The binder covers a surface of small ribosomal subunit protein uS10 built mostly from β-strands, where hydrophobic side chains lie among threonines and charged residues.

Target sequence: MAFKDTGKTPVEPEVAIHRIRITLTSRNVKSLEKVCADLIRGAKEKNLKVKGPVRMPTKTLRITTRKTPCGEGSKTWDRFQMRIHKRLIDLHSPSEIVKQITSISIEPGVEVEVTIADA

Starting binder sequence: GLAELMRLIRELYAVYRRLMALYKRLYEVSLEDEEAIAEIEEMIEEEEAELEDLIRQILERASPSQRKRIEELIERIVIRIVIALTIAENR

Predicted starting complex, target first:
């Protein structure tokens, strides 16, 4: 029997290192930076190879709507604008450990998605 | 009125669901299938344009008392769209 191939059902953490990508988005740059810092610190504490955070181009939604003409002498348009900031963090890790790290790095208004970025 | 606003919000969710399905398709499509990728990207562009137009119409019709709640709804939808788009573009 080859002891290196256990044939067992559980994830094999010693040989199951994945390239994992964490995608983060938020309207709030301070909250986003805090979550990124917390994730990177947690990953470094677990001796994971960490790359990032990579700043992606900000997505801006800009919508101009009509305003009732202002009585102060000029017509104005109301503008709704939101900026969505984006970050990527890459890890080499068993997925179990990433779940632990991401579960404790919670901040309102920050969306976090984890994908396996296999080549 | 209110009935029109509710119809627009229903349409916004319909576009949202179609966009999320399209981003999933874009993530899953073979990188070698350039024709399929281009078709999916064209469909995405059309739905994104419709999404922005619906957001504009909803914001124009929202009363001042409804405005904050509507902006929060739009924010939740847009953030989920942006994260799905980011994932699909950077696979």
């Amino acid at each position: 029997m080859a002891f290196k191939d256990t044939g067992k059902t559980p994830v094999e953490p010693e040989v199951a290192i994945h390239r994992i990508r964490i995608t983060l988005t938020s309207r709030n740059v301070k909250s986003l930076e805090k979550v990124c810092a917390d994730l990177i610190r947690g990953a470094k504490e677990k001796n994971l190879k960490v790359k990032g955070p990579v700043r992606m181009p900000t997505k801006t939604l800009r919508i101009t709507t009509r305003k009732t003409p202002c009585g102060e002498g000029s017509k104005t348009w109301d503008r709704f604008q939101m900026r969505i900031h984006k970050r990527l963090i890459d890890l080499h890790s068993p997925s179990e450990i990433v779940k632990q790290i991401t579960s404790i790095s919670i901040e309102p208004g920050v969306e976090v998605e984890v994908t396996i970025a296999d080549a | 009125g209110l009935a029109e606003l509710m119809r627009l919000i229903r349409e916004l969710y319909a576009v949202y669901r179609r966009l999320m399905a399209l981003y999933k398709r874009l993530y899953e499509v073979s990188l070698e299938d350039e024709e399929a990728i281009a078709e999916i990207e064209e469909m995405i562009e059309e739905e994104e344009a419709e999404l922005e137009d619906l957001i504009r119409q909803i914001l124009e019709r929202a009363s001042p008392s409804q405005r904050k709640r509507i902006e929060e709804l739009i924010e939740r939808i847009v953030i989920r769209i942006v994260i799905a788009l980011t994932i699909a573009e950077n696979r």

The binder is a helical miniprotein of 91 residues. Its second helix lies against target Ile63, Thr65 and Phe80, while its third runs from target Asp78 and Phe80, past Met82 and Ile84, to Thr23 and Arg21. All structures and binding effects described here are computed predictions and should not be taken as experimental results. Each variant is made from, and compared with, the parent sequence, meaning the best design up to that point.

Under Glu52→Lys, predicted affinity for the target goes up. The glutamate, on helix 2, only grazes target Leu61 and Ile63, whereas the lysine rests against Leu61. Its longer hydrocarbon stem may suit this nonpolar patch better than a carboxylate does. Although binder Ile79 loses contact with target Ile84, the change is carried forward.

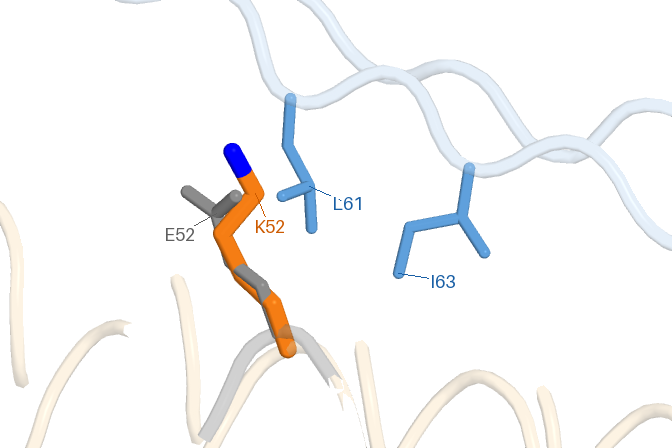
Glu52→Lys near target Leu61 and Ile63, with the old side chain in gray, the new one in orange and target residues in blue. In every panel, a dashed line is a polar contact in that particular model; the description keeps to bonds found in a majority of the models.

Set against the parent sequence, Tyr27→Glu is predicted to underperform it by a wide margin. The helix 1 tyrosine has only marginal contact with target Ile116, and the variant cannot be placed on the target with confidence. So faint a contact does not explain the loss; the ring may instead support the binder's own fold.

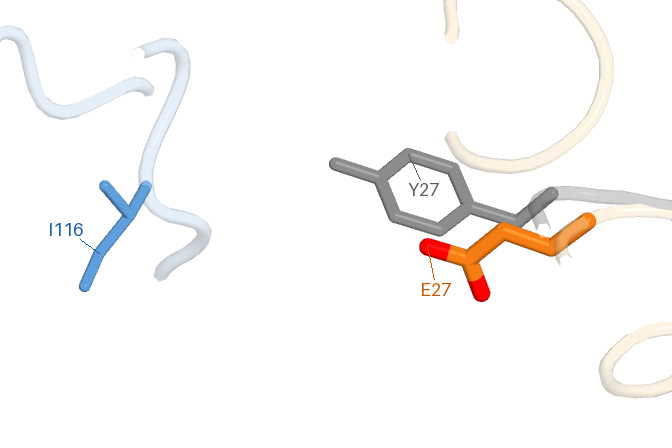
Tyr27→Glu, shown with target Ile116.

The Val82→Tyr variant is modelled to engage the target much less strongly than the parent sequence does. Valine, on helix 3, fits among target Lys59, Ile84 and Lys86. Tyrosine keeps Lys59 and Ile84 but loses Lys86, suggesting that the site accommodates a compact side chain more readily than a ring.

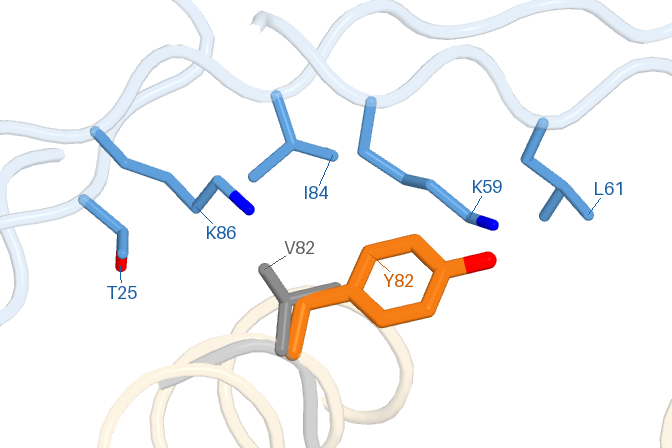
Val82→Tyr among target Thr25, Lys59, Leu61, Ile84 and Lys86.

Under Leu85→Gln + Ile87→Asn, computed affinity goes down sharply. Both positions lie on helix 3, and residue 85 merely brushes target Lys59 in either form. Asn87 trades the isoleucine's packing against target Thr23, Glu113 and Thr115 for a hydrogen bond to Thr23, and binder Arg80 and Ile83 also lose contacts. Reduced packing is a plausible cause, although the two changes are not tested separately.

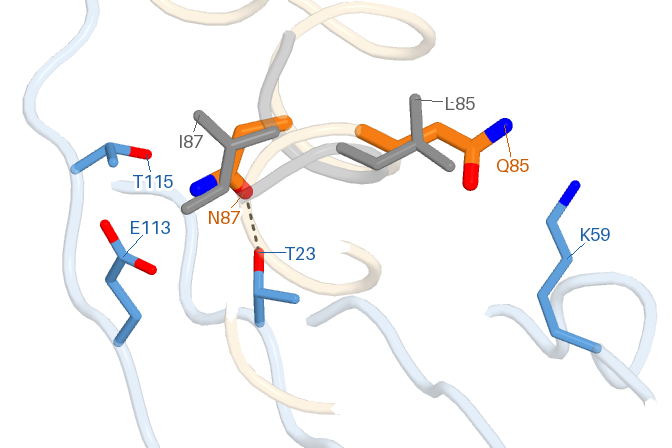
Leu85→Gln + Ile87→Asn with target Thr23, Lys59, Glu113 and Thr115.

Compared with the parent sequence, Leu85→Glu is predicted to perform better. Where leucine scarcely reaches target Lys59, glutamate forms a salt bridge with it, and this charge pairing probably underlies the gain. Binder Glu75 and Ile79 also pick up contacts with target Phe80 and Ile84, respectively. Glu85 joins the parent sequence.

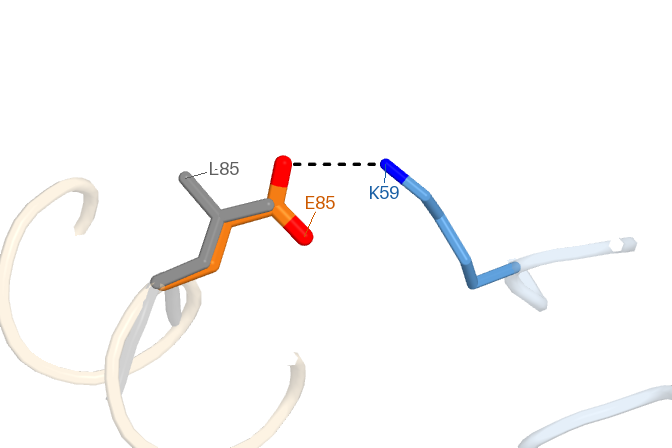
Leu85→Glu beside target Lys59.

The Asn90→Thr variant is expected to engage the target about as strongly as the parent sequence. At the end of helix 3, either residue makes a backbone hydrogen bond with target Arg21 and touches Leu88. Threonine adds target Met56, while binder Glu75 loses target Phe80. With no clear net benefit, Asn90 stays.

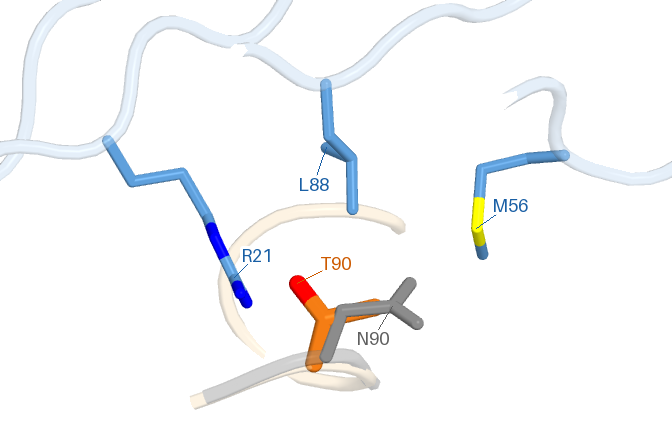
Asn90→Thr with target Arg21, Met56 and Leu88.

Under Glu75→Asp, predicted affinity holds steady. The shorter acid on helix 3 keeps the salt bridge to target Arg27 and the contact with Met82, giving up only Phe80. The charge pair apparently tolerates either length, and the parent sequence retains glutamate.

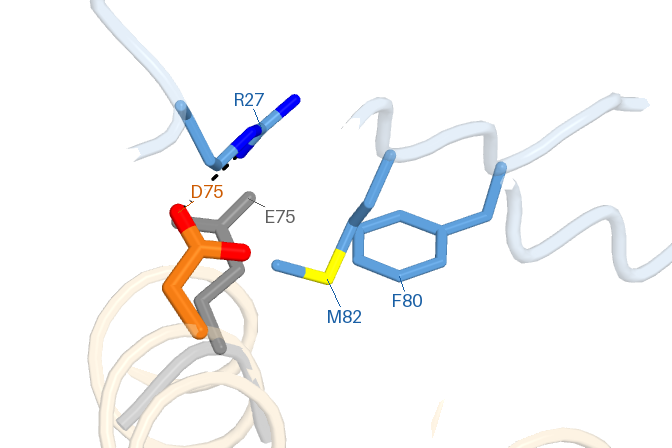
Glu75→Asp near target Arg27, Phe80 and Met82.

Relative to the parent sequence, Arg56→Val + Arg67→Met is predicted to underperform. On helix 2, residue 56 shifts from target Ile63 to Thr65, and binder Lys52 loses target Leu61. On helix 3, methionine cannot keep the arginine's salt bridge to target Asp78 and only skims the target's own Lys67. Either change, or both, could be responsible.

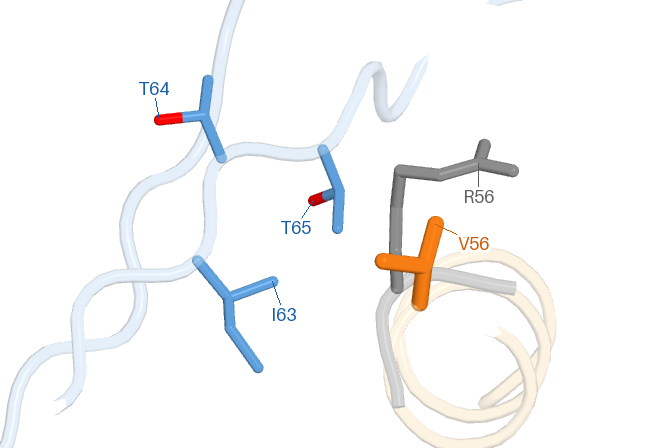
Arg56→Val with target Ile63, Thr64 and Thr65.

The Leu59→His variant is computed to engage the target less strongly than the parent sequence. This helix 2 residue keeps its contact with target Phe80 and adds Thr65, and binder Ile55 now reaches Phe80 too. The contacts alone therefore do not explain the decline, though a polar imidazole may be a poorer neighbour for the phenyl ring than leucine is.

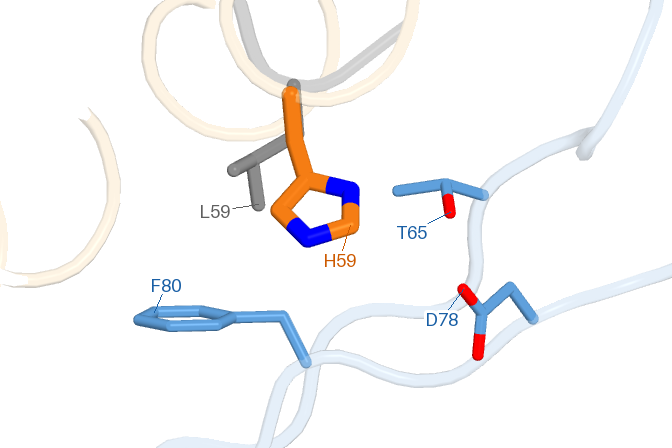
Leu59→His beside target Thr65, Asp78 and Phe80.

Under Arg56→Phe, modelled affinity goes down. Phenylalanine preserves the contact with target Ile63 and extends to Thr65, so no missing contact accounts for the result. Arginine's flexibility or charge may matter more here than added hydrophobic surface.

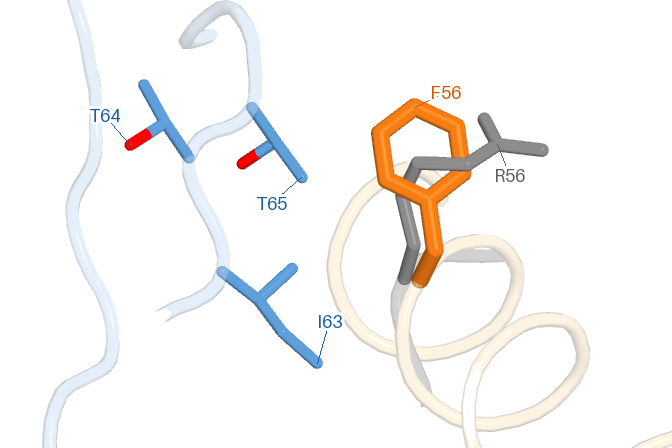
Arg56→Phe near target Ile63, Thr64 and Thr65.

Set against the parent sequence, Ile83→Thr + Ile87→Val is predicted to outperform it. On helix 3, Ile83 spans target Thr23, Thr25, Glu111, Val112 and Glu113; threonine retains the Glu111 contact and hydrogen-bonds to Thr25. Val87 stays against target Thr23 and Glu113 but releases Thr115. Smaller β-branched residues may fit these fairly polar strands better, though neither change can be credited alone. Both are carried forward.

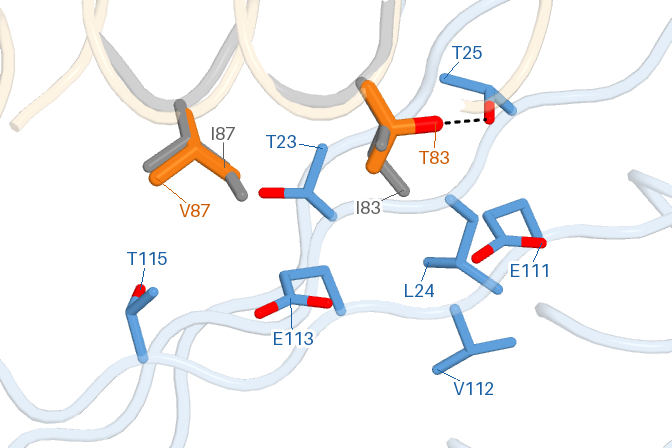
Ile83→Thr + Ile87→Val with target residues including Thr23, Thr25, Glu111, Glu113 and Thr115.

The Arg80→Lys variant is modelled to engage the target about as strongly as the parent sequence. Both residues form a salt bridge from helix 3 to target Glu111, consistent with the even outcome. Arginine is retained.

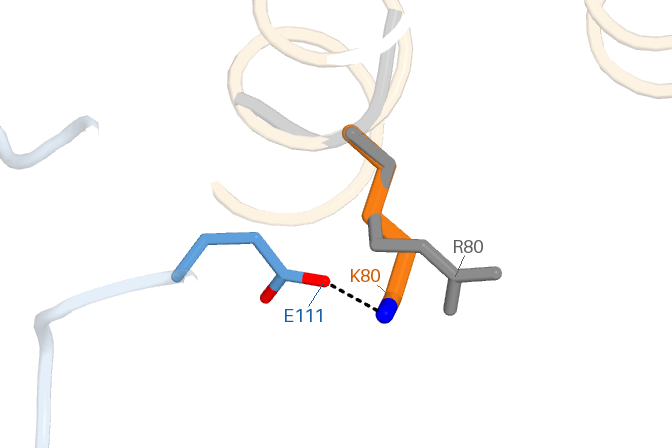
Arg80→Lys beside target Glu111.

Under Arg80→Trp, expected affinity is essentially unchanged. Tryptophan lies against target Glu111 in place of the salt bridge. Either the new packing compensates or the bridge contributes little, and the change is not adopted.

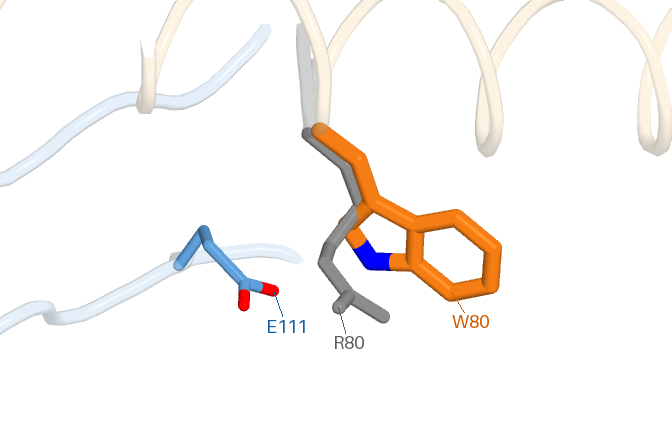
Arg80→Trp beside target Glu111.

Compared with the parent sequence, Val82→Trp is predicted to perform worse. The indole keeps target Lys59 and Ile84 and reaches Thr60 and Leu61 but, like tyrosine, loses Lys86. Contacts also shift along helix 2, where binder Ile55 leaves target Ile63 and binder Glu60 loses its hydrogen bond to the backbone of target Arg66. A bulky ring here may alter how the whole binder sits.

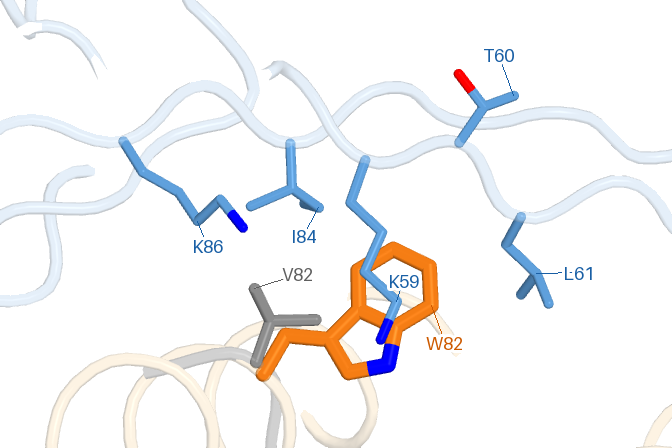
Val82→Trp among target Lys59, Thr60, Leu61, Ile84 and Lys86.

The Ile79→Val variant is computed to engage the target about as well as the parent sequence. This helix 3 position keeps target Arg27 and Glu111 and exchanges Met82 for Ile84, while binder Thr83 loses its Glu111 contact. Either branched hydrophobic residue seems adequate, and isoleucine stays.

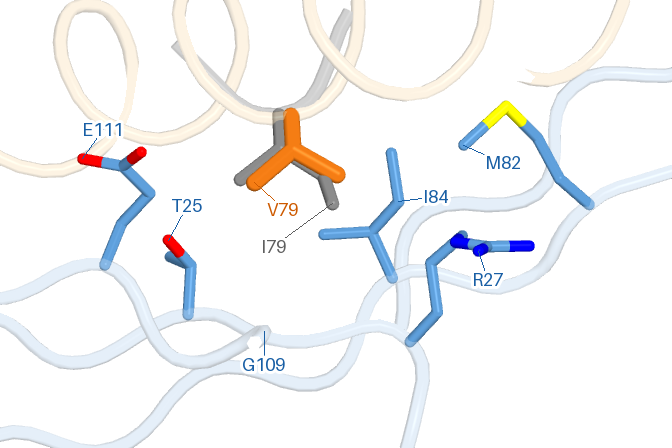
Ile79→Val with target residues including Arg27, Met82, Ile84 and Glu111.

Under Leu2→Glu, predicted affinity holds steady. Neither residue makes lasting contact with the target from the start of helix 1. The hydrogen bond from binder Glu60 to target Arg66 disappears without evident cost, and the parent sequence keeps leucine.

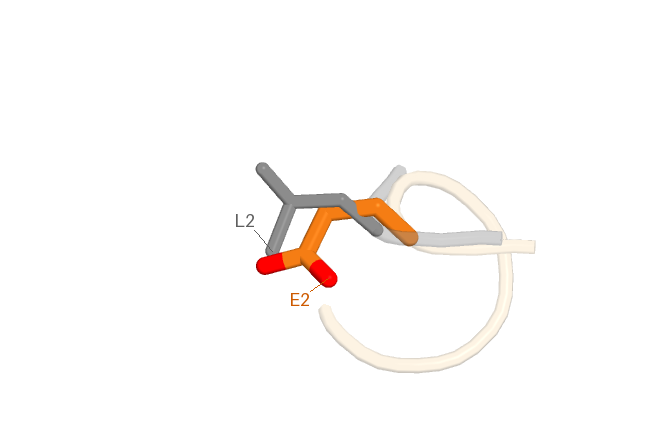
Leu2→Glu, with no target residue near enough to be drawn.

Relative to the parent sequence, Arg56→Val + Thr83→Val is predicted to underperform severely. Val56 hardly reaches target Ile63 and Thr65, and binder Lys52 and Glu60 lose their links to target Leu61 and Arg66. Val83 touches target Thr25, Glu111 and Glu113 but lacks the hydroxyl that bonded to Thr25. A loosened helix 2 and the missing hydrogen bond may both contribute, but their shares cannot be separated.

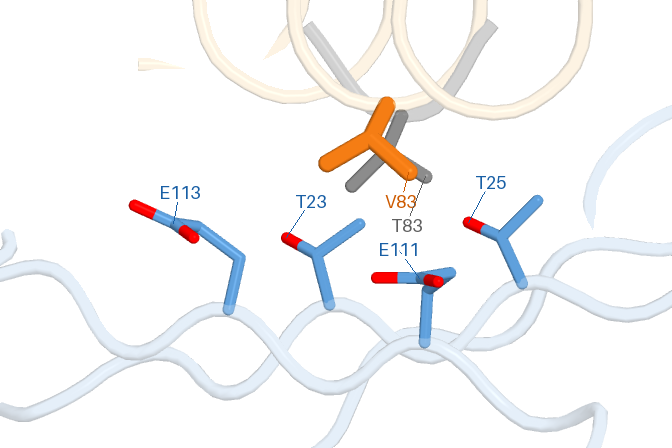
Thr83→Val with target Thr23, Thr25, Glu111 and Glu113.

The Val78→Ile variant is expected to engage the target about as strongly as the parent sequence. Both side chains sit against target Leu61 and Met82 from helix 3. This hydrophobic patch appears to accept the extra carbon without rewarding it, so valine remains.

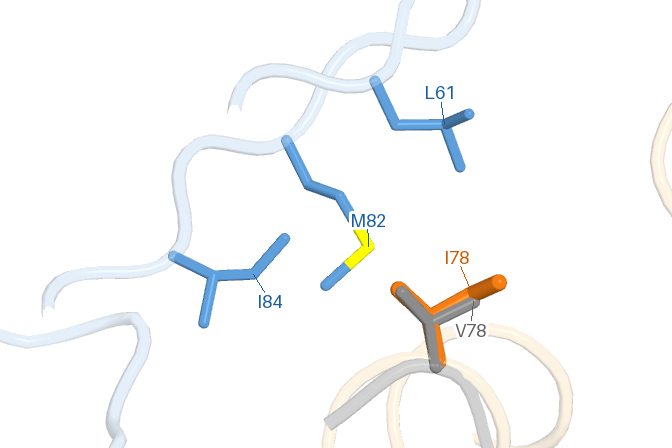
Val78→Ile near target Leu61, Met82 and Ile84.

The best design overall carries Glu52→Lys + Ile83→Thr + Leu85→Glu + Ile87→Val. It is predicted to bind far better than the starting sequence, and its interface is modelled with confidence.

Final binder sequence: GLAELMRLIRELYAVYRRLMALYKRLYEVSLEDEEAIAEIEEMIEEEEAELKDLIRQILERASPSQRKRIEELIERIVIRIVTAETVAENR

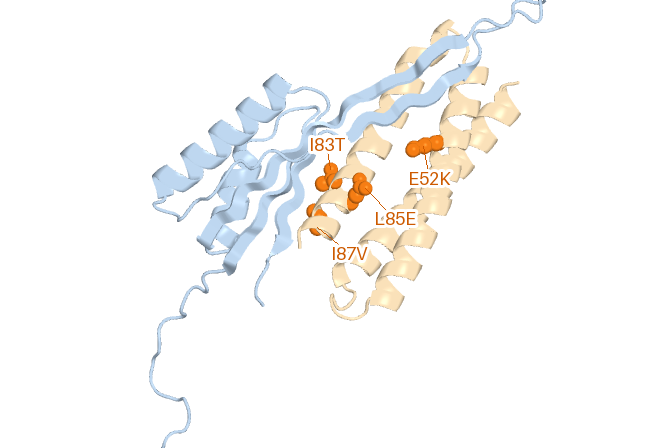
The final complex, with the target in pale blue, the binder in pale orange and side chains that differ from the start as orange spheres.

For this target, the predictions favor a nonpolar centre bordered by complementary charges. Binder Ile55, Leu59, Ile74, Val78, Ile79 and Val82 cover target Leu61, Ile63, Phe80, Met82 and Ile84. Around them, acids at binder positions 75 and 85 pair with target Arg27 and Lys59, and binder Arg67 pairs with target Asp78. Long, flexible basic side chains are preferred at binder positions 52 and 56, and the strand bearing target Thr23 and Thr25 is best served by a small hydrogen-bonding residue at 83 together with a small hydrophobic one at 87.

Binder positions 75, 78, 79 and 90 tolerate modest changes, and 80 accepts even tryptophan. The predictions argue against aromatic rings at 56 or 82, histidine at 59 and glutamate in place of Tyr27. Less certainly, because these changes appear only in pairs, they also disfavor valine at 56 or 83, methionine at 67, and glutamine at 85 combined with asparagine at 87.